Student: The target is an archaeal riboflavin kinase: MWSHSSVLYNPHEIQVLKHLAMDGAMEDFIPVSSGELGRELGLSQQTASRRILDLLDKGLIQRELGARRQLIRLTEDGMKALQTEYADYVSIFEVRDRVSLRGTVVSGLGEGRYYIEQNGYREQFRRLLDMDPFVGTLNIRLAGEDRGKVQLLRRSTGIPMRGFTQGSRTFGAVKAFNALLGDIRCAVVMPQRSHHMDTIEIISEHQLRKLLDIHDGDVVELHVILRTPI

The starting nanobody is: QVQLVESGGGLVQAGGSLRLSCAASGSTISKNQTGWYRQAPGKQRELVAAILKDGDTYYADSVKGRFTISRDNAKNTVYLQMNSLKPGDTAVYYCNLIEKVEGYLVFYWGQGTQVTVSS

Predicted structure:
């Protein structure tokens, strides 16, 4: 699990990011005083200033200097940090047997097809998913509120699939989840080294686009099956 | 309200035939994908046959050549002709209709009809 995490964040970084987000820094630049931030978080002005500089150095926020106060907004990476924290709290307080994802169908560049063709993956799909997939993937881009659920999937065990070497090429490990689109059986496949935070890939025995008359821009809801703890 | 009412299930000897019917109301089968799924005890529901929006048909490998899906648009009814039935075809068969509403897929299901194939 830890070997597949993207970044470990200090608790102090999360504390400041959360506070900034609650003040509106996810959507717009907001004015920030280090003294005021320090008072709100129980920190000295010097400590609050240092934490802002640390976040800036790590690329979790961006700032513009104004005449009286700095203006701060969270970056994409800063928002990702909070979404990871959110997924941790969900894992702590809830036992989930499934999660629902909603997203918009997007075109892939044929890269999923290339992976699904490989015997090293196909043998594992048959053995571990009882699936002989159509050669291709359905790609969906998640709605904003569901982007945090990608991190939940990344932290979940899923059905691990080993990497392999074929010829001079190395193919990475993949994690899969059984899923349903409607009642049509499919699976989510996630490369272990992927950094896509808002797009997931779906495989099925069926050509889902034709079977379901799906086009780019259509919205679909996917039910991803997690294991039920006993 | 979209409603799907299946009929034609029952008990049949191996090698026999059955014809399932699914009468639709509240939606038009000629404009939407329709199909048949089945679920055996302890197994996941699986797609058996479909008439796609473009009129093409789909069949699961396990029933290809034995089952035929068809429709009668005037009666707004979908049929599944099942020939050369095997004990492995024993399942509850569900009619399905898929509408696209405001860019979303909406799945409608019938109540199911039992098909039992005795050896």

Tutor: Every structure and effect on binding here is a computed prediction, presumably a reasonable guess, but not a measurement.

Student: The binder's Gln33, in CDR1, hydrogen-bonds to the backbone of target Leu211. Does the p.Gln33Thr mutant outperform the starting design at binding?

Tutor: No, they are predicted to perform alike. Thr33 keeps the hydrogen bond and also rests against Leu211, while binder Tyr37 and Leu105 gain contacts with target Asp183 and Val220, respectively. The extra contacts bring no evident benefit, so the starting design remains the current lead.

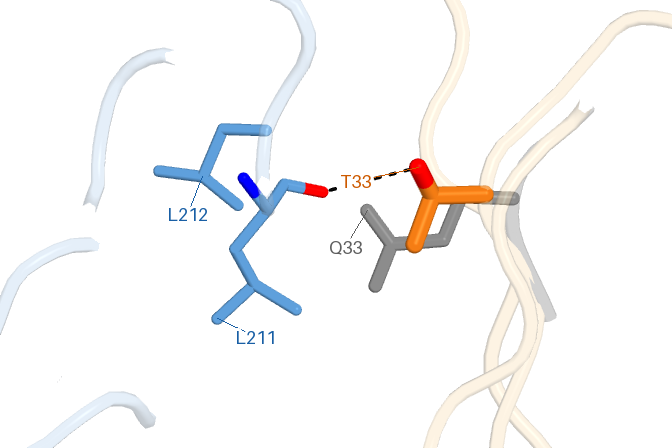
The p.Gln33Thr swap, with the old side chain in gray, the new one in orange, and target Leu211 and Leu212 in blue. The close-ups each come from a single predicted structure, whose polar contacts are dashed; only those that persist from model to model count as bonds in the text.

Student: Tyr58 in CDR2 touches and hydrogen-bonds to target His206, and Leu105 in CDR3 sits against target Leu212 and Ile214. Is p.Tyr58Phe + p.Leu105Gly harmful or helpful?

Tutor: Very harmful, by the prediction, and both swaps are dropped. The mutant cannot be placed reliably on the target. Phenylalanine lacks tyrosine's hydroxyl, and glycine removes a whole hydrophobic side chain while loosening the loop. Either could be responsible.

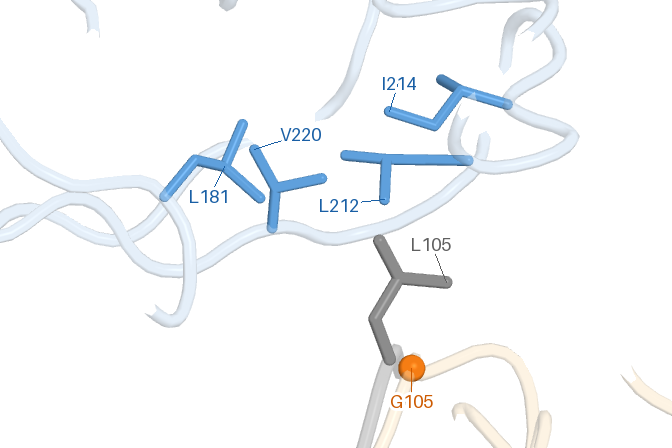
The p.Leu105Gly swap, laid onto the earlier design's pose, with target Leu181, Leu212, Ile214 and Val220.

Student: Gly103 in CDR3 makes a backbone-to-backbone hydrogen bond with target Val219. Does the p.Gly103Arg mutant bind more tightly than the current lead?

Tutor: Yes, more tightly in the prediction, and it becomes the current lead. Arg103 keeps that bond, lies against target Gly217 and forms a salt bridge with target Asp218. The new contacts may help, but simply replacing a flexible glycine could also steady the backbone pairing.

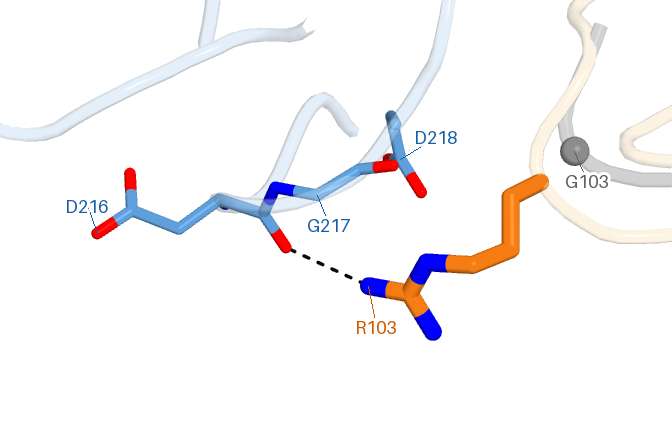
The p.Gly103Arg swap with target Asp216, Gly217 and Asp218.

Student: Lys100 in CDR3 now forms salt bridges with target Asp213 and Asp218, and hydrogen-bonds to target His215 and the Asp213 backbone. Does p.Lys100Leu outperform the current lead?

Tutor: No, it is predicted to underperform badly, so lysine stays. No dependable binding arrangement emerges. Leucine has neither a charge nor a side-chain hydrogen-bond donor, which probably leaves this acidic loop without its partner.

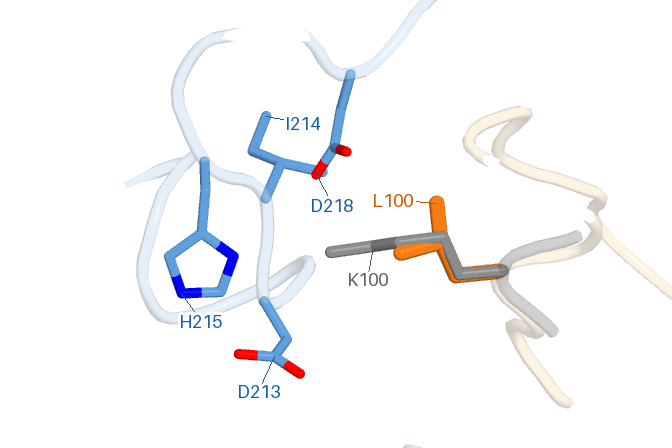
The p.Lys100Leu swap with target Asp213, Ile214, His215 and Asp218.

Student: Lys53 in CDR2 has a salt bridge to target Asp213, and Tyr104 in CDR3 leans on target Arg102 and Val219. Is p.Lys53Asn + p.Tyr104Glu harmful or helpful?

Tutor: Helpful, the prediction suggests, and both are carried forward. Asn53 touches and hydrogen-bonds to Asp213, while Glu104 keeps the Val219 contact and forms a salt bridge with Arg102. That new charge pair may outweigh the bridges to Asp213 lost from binder positions 53 and 100, though neither swap is tested alone.

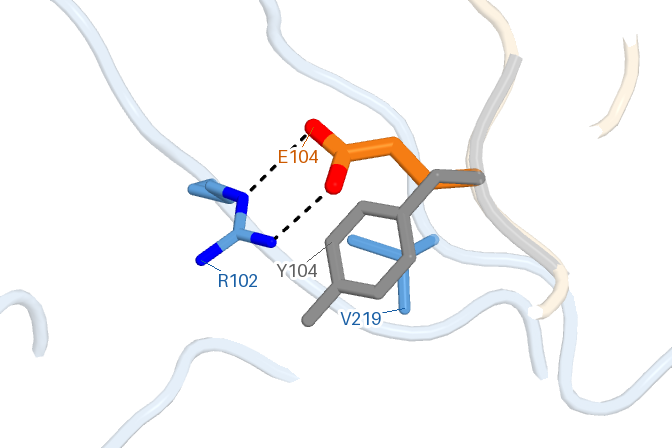
The p.Tyr104Glu swap with target Arg102 and Val219.

Student: In this lead, binder Lys100 still bonds to the backbone of target Asp213 and pairs with target Asp218. Does p.Lys100Leu give tighter binding here?

Tutor: No, predicted binding is far weaker, and the swap is discarded. Again the complex is too uncertain to read contacts from. Even with fewer partners, the lysine seems to anchor the binder.

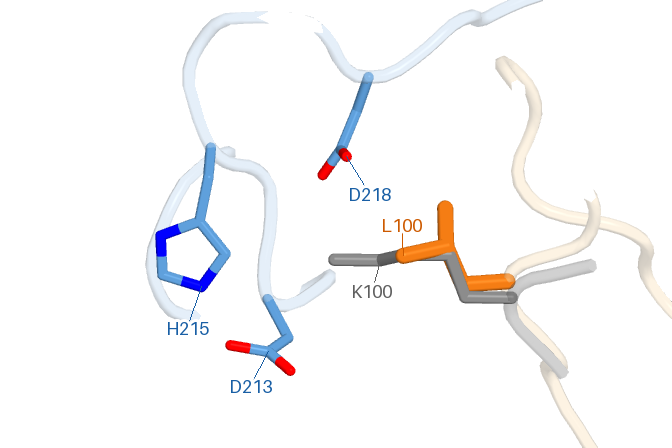
The p.Lys100Leu swap, laid onto the earlier design's pose, with target Asp213, His215 and Asp218.

Student: Binder Gln33 still has its hydrogen bond to the backbone of target Leu211. Does p.Gln33Thr outperform the current lead in this setting?

Tutor: No, it is expected to underperform, and the lead is unchanged. This time Thr33 loses the bond and only grazes Leu211. Threonine is shorter than glutamine, so whether it reaches may depend on the surrounding residues.

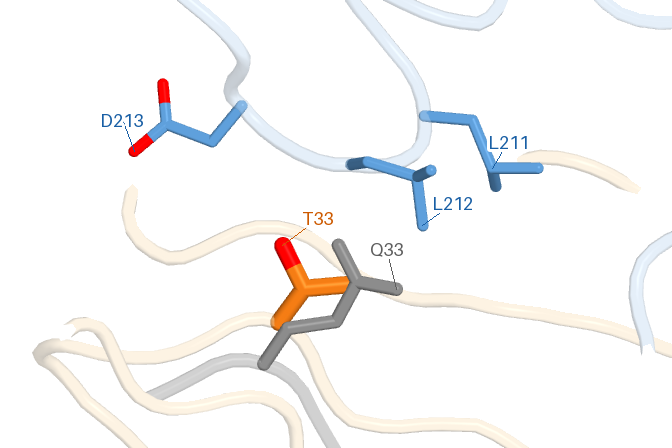
The p.Gln33Thr swap with target Leu211, Leu212 and Asp213.

Student: Glu99 in CDR3 has no consistent contact with the target. Is p.Glu99Lys harmful or helpful?

Tutor: Neither, going by the prediction, so Glu99 stays. Lysine finds no lasting partner either, which is probably why reversing the charge matters so little.

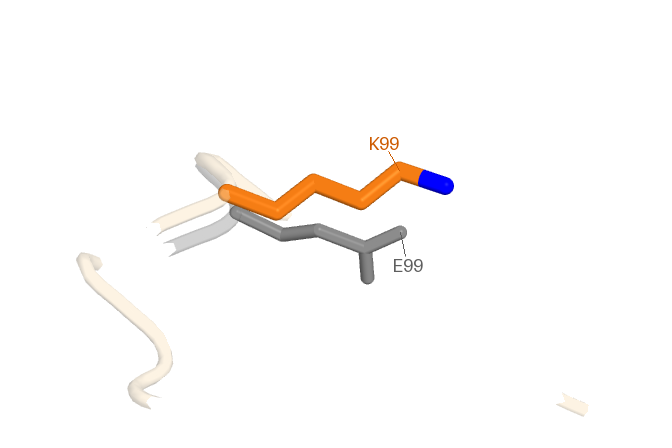
The p.Glu99Lys swap, with no target residue near enough to be drawn.

Student: Binder Leu105 nestles against target Leu212 and Ile214, and its backbone now pairs with that of target Val219. Does the p.Leu105Ser mutant bind more tightly than the current lead?

Tutor: No, much less tightly as modelled, and leucine is retained. Ser105 only brushes Leu212 and Val219. Binder Tyr37, Tyr58 and Lys100 lose their packing against target Asp183, Leu211 and Asp218, respectively, although binder Arg103 gains some against Asp218. A small polar side chain probably cannot fill this hydrophobic patch, and the disturbance appears to spread.

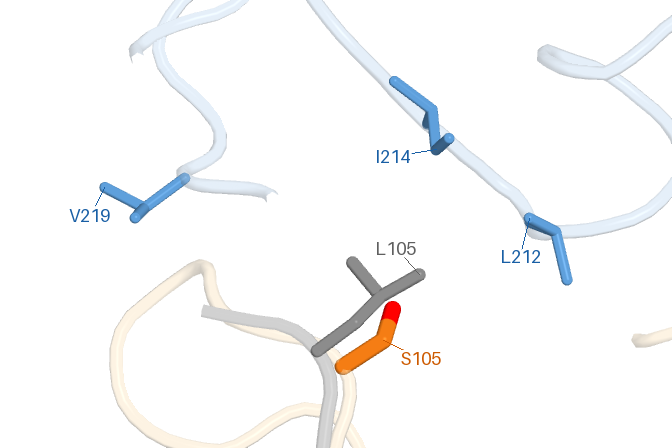
The p.Leu105Ser swap with target Leu212, Ile214 and Val219.

Student: Binder Gln33 bonds to the backbone of target Leu211, while Ile98 in CDR3 just skims target Leu212. Does p.Gln33Thr + p.Ile98Ala outperform the current lead?

Tutor: Yes, it outperforms in the prediction and takes over as the current lead. Thr33 both bonds to and rests against Leu211, while Ala98 still only skims Leu212. Binder Lys100 regains its salt bridge to target Asp213 and its hydrogen bond to target His215. Meanwhile binder Leu47 draws away from target Ile184 and Leu211, and binder Asn53 from Asp213.

Threonine alone hurts this same lead, so alanine makes the difference in its company, perhaps by giving the loops room to settle. Whether alanine would help alone is unknown.

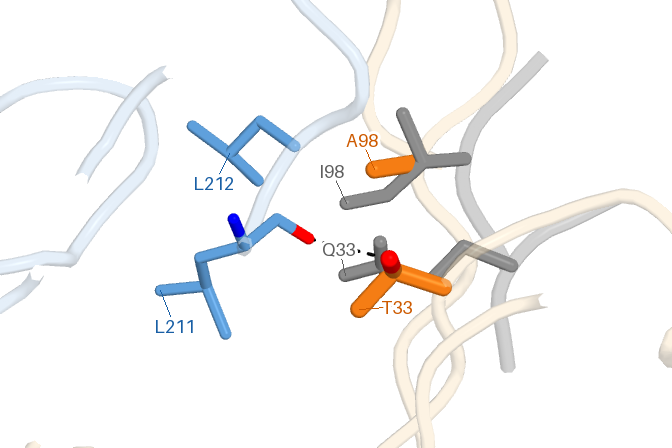
The p.Gln33Thr + p.Ile98Ala swaps with target Leu211 and Leu212.

Student: Asp54 in CDR2 lies at the edge of contact with target Lys210, as binder Ala98 does with target Leu212. Is p.Asp54Arg + p.Ala98Asn harmful or helpful?

Tutor: Markedly harmful, as computed, and neither is kept. Arg54 has no stable partner, and Asn98 hardly reaches Leu212. Binder Asp56 loses its contact and salt bridge with Lys210, and binder Thr33 stops packing against target Leu211, though binder Leu47 returns there. Arginine may repel Lys210, or asparagine may crowd a spot that suits alanine; this mutant cannot separate the two.

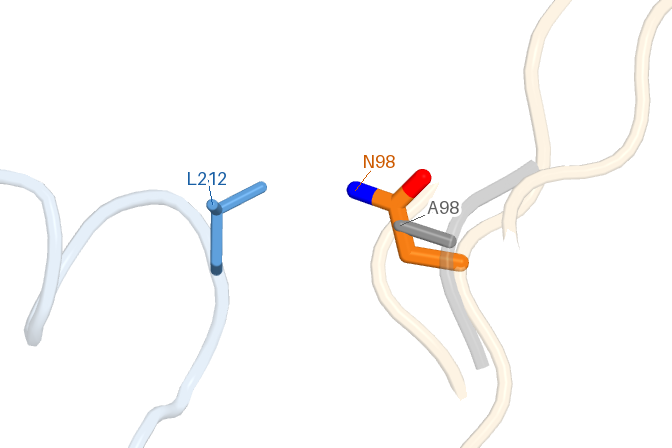
The p.Ala98Asn swap with target Leu212.

Student: Binder Asn53 now makes only glancing contact with target Asp213. Does the p.Asn53Val mutant bind more tightly than the current lead?

Tutor: Yes, tighter binding is predicted, and valine is carried forward. Val53 sits snugly against Asp213. Its side chain can form neither a hydrogen bond nor a salt bridge, so the gain probably comes from shape, even beside a charged residue.

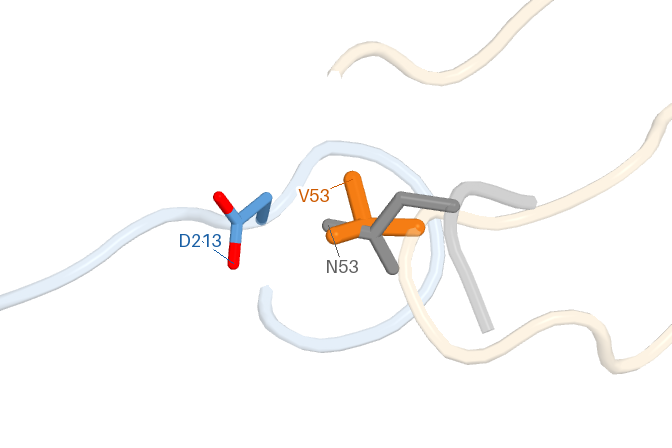
The p.Asn53Val swap with target Asp213.

Student: Binder Arg103 hydrogen-bonds to the backbones of target Asp216 and Val219, touches target Gly217 and forms a salt bridge with target Asp218. Does p.Arg103His outperform the current lead?

Tutor: No, their predicted performance is much the same, and arginine stays. His103 keeps only the backbone bond to Val219. Arginine's side-chain contacts therefore look dispensable, and its earlier benefit may have come mostly from replacing glycine.

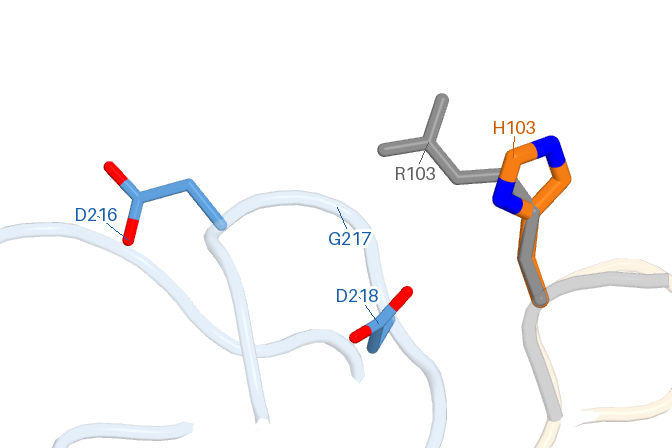
The p.Arg103His swap with target Asp216, Gly217 and Asp218.

Student: Binder Leu105 now contacts target Leu212, Ile214 and Val220, and keeps its backbone bond to target Val219. Is p.Leu105Ile harmful or helpful?

Tutor: Harmful, according to the prediction, so leucine remains. Ile105 keeps the other contacts but loses Leu212, and binder Lys100 no longer packs against target Asp213. Isoleucine is similarly hydrophobic but branches nearer the backbone, which suggests that this patch selects for shape too.

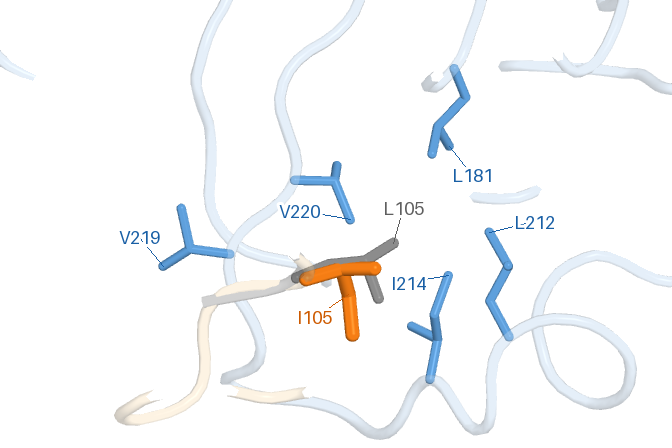
The p.Leu105Ile swap with target Leu181, Leu212, Ile214, Val219 and Val220.

Student: Asp56 in CDR2 lies against target Lys210 in a salt bridge, and binder Arg103 still runs along target Asp216 to Val219. Does p.Asp56Phe + p.Arg103Asn bind more tightly than the current lead?

Tutor: No, it is expected to bind far less tightly, and both swaps are set aside. There is no trustworthy placement to inspect. Since position 103 tolerates histidine, losing the charge at 56 is the likelier cause, but asparagine cannot be cleared.

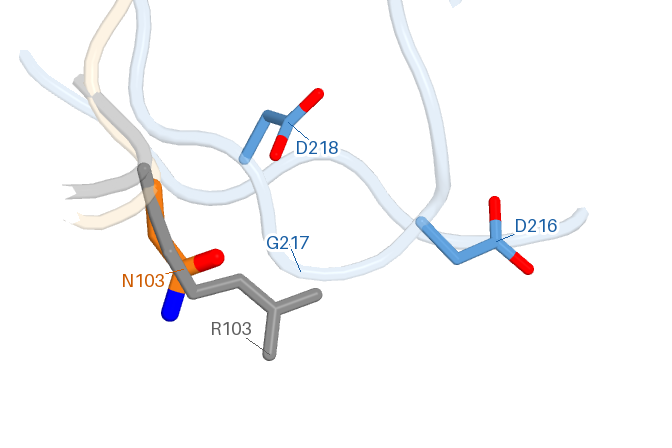
The p.Arg103Asn swap, laid onto the earlier design's pose, with target Asp216, Gly217 and Asp218.

Student: Which design is best overall?

Tutor: The one carrying p.Gln33Thr + p.Lys53Val + p.Ile98Ala + p.Gly103Arg + p.Tyr104Glu. It is predicted to bind far better than the starting design, with a confidently modelled interface.

Its sequence is: QVQLVESGGGLVQAGGSLRLSCAASGSTISKNTTGWYRQAPGKQRELVAAILVDGDTYYADSVKGRFTISRDNAKNTVYLQMNSLKPGDTAVYYCNLAEKVERELVFYWGQGTQVTVSS

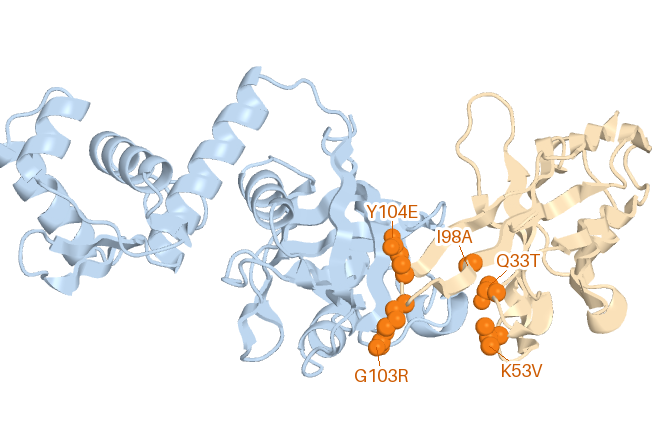
The whole final complex, with the target in pale blue, the binder in pale orange and the side chains that differ from the start as orange spheres.

Student: What does this target want from a binder?

Tutor: The predictions favor two anchors in CDR3: a positively charged lysine at 100 for target Asp213, His215 and Asp218, and a leucine at 105 for the hydrophobic patch of target Leu212, Ile214 and Val220. Between them, arginine or histidine at 103 supports backbone pairing with target Val219. In CDR2, a compact valine at 53 suits target Asp213.

With less certainty, because the swaps come in pairs, they favor acidic residues at binder positions 104, facing target Arg102, and 54 and 56, facing target Lys210. Threonine at binder position 33, on target Leu211, is favored together with a small alanine at 98. Framework residues Tyr37, Arg45 and Trp109 surround target Asp183, but their importance is untested.

The predictions argue against trading the charge at 100 for a hydrophobic side chain, and against shrinking or reshaping the leucine at 105. More tentatively, they warn against replacing the acids beside target Lys210 with positive or bulky hydrophobic residues.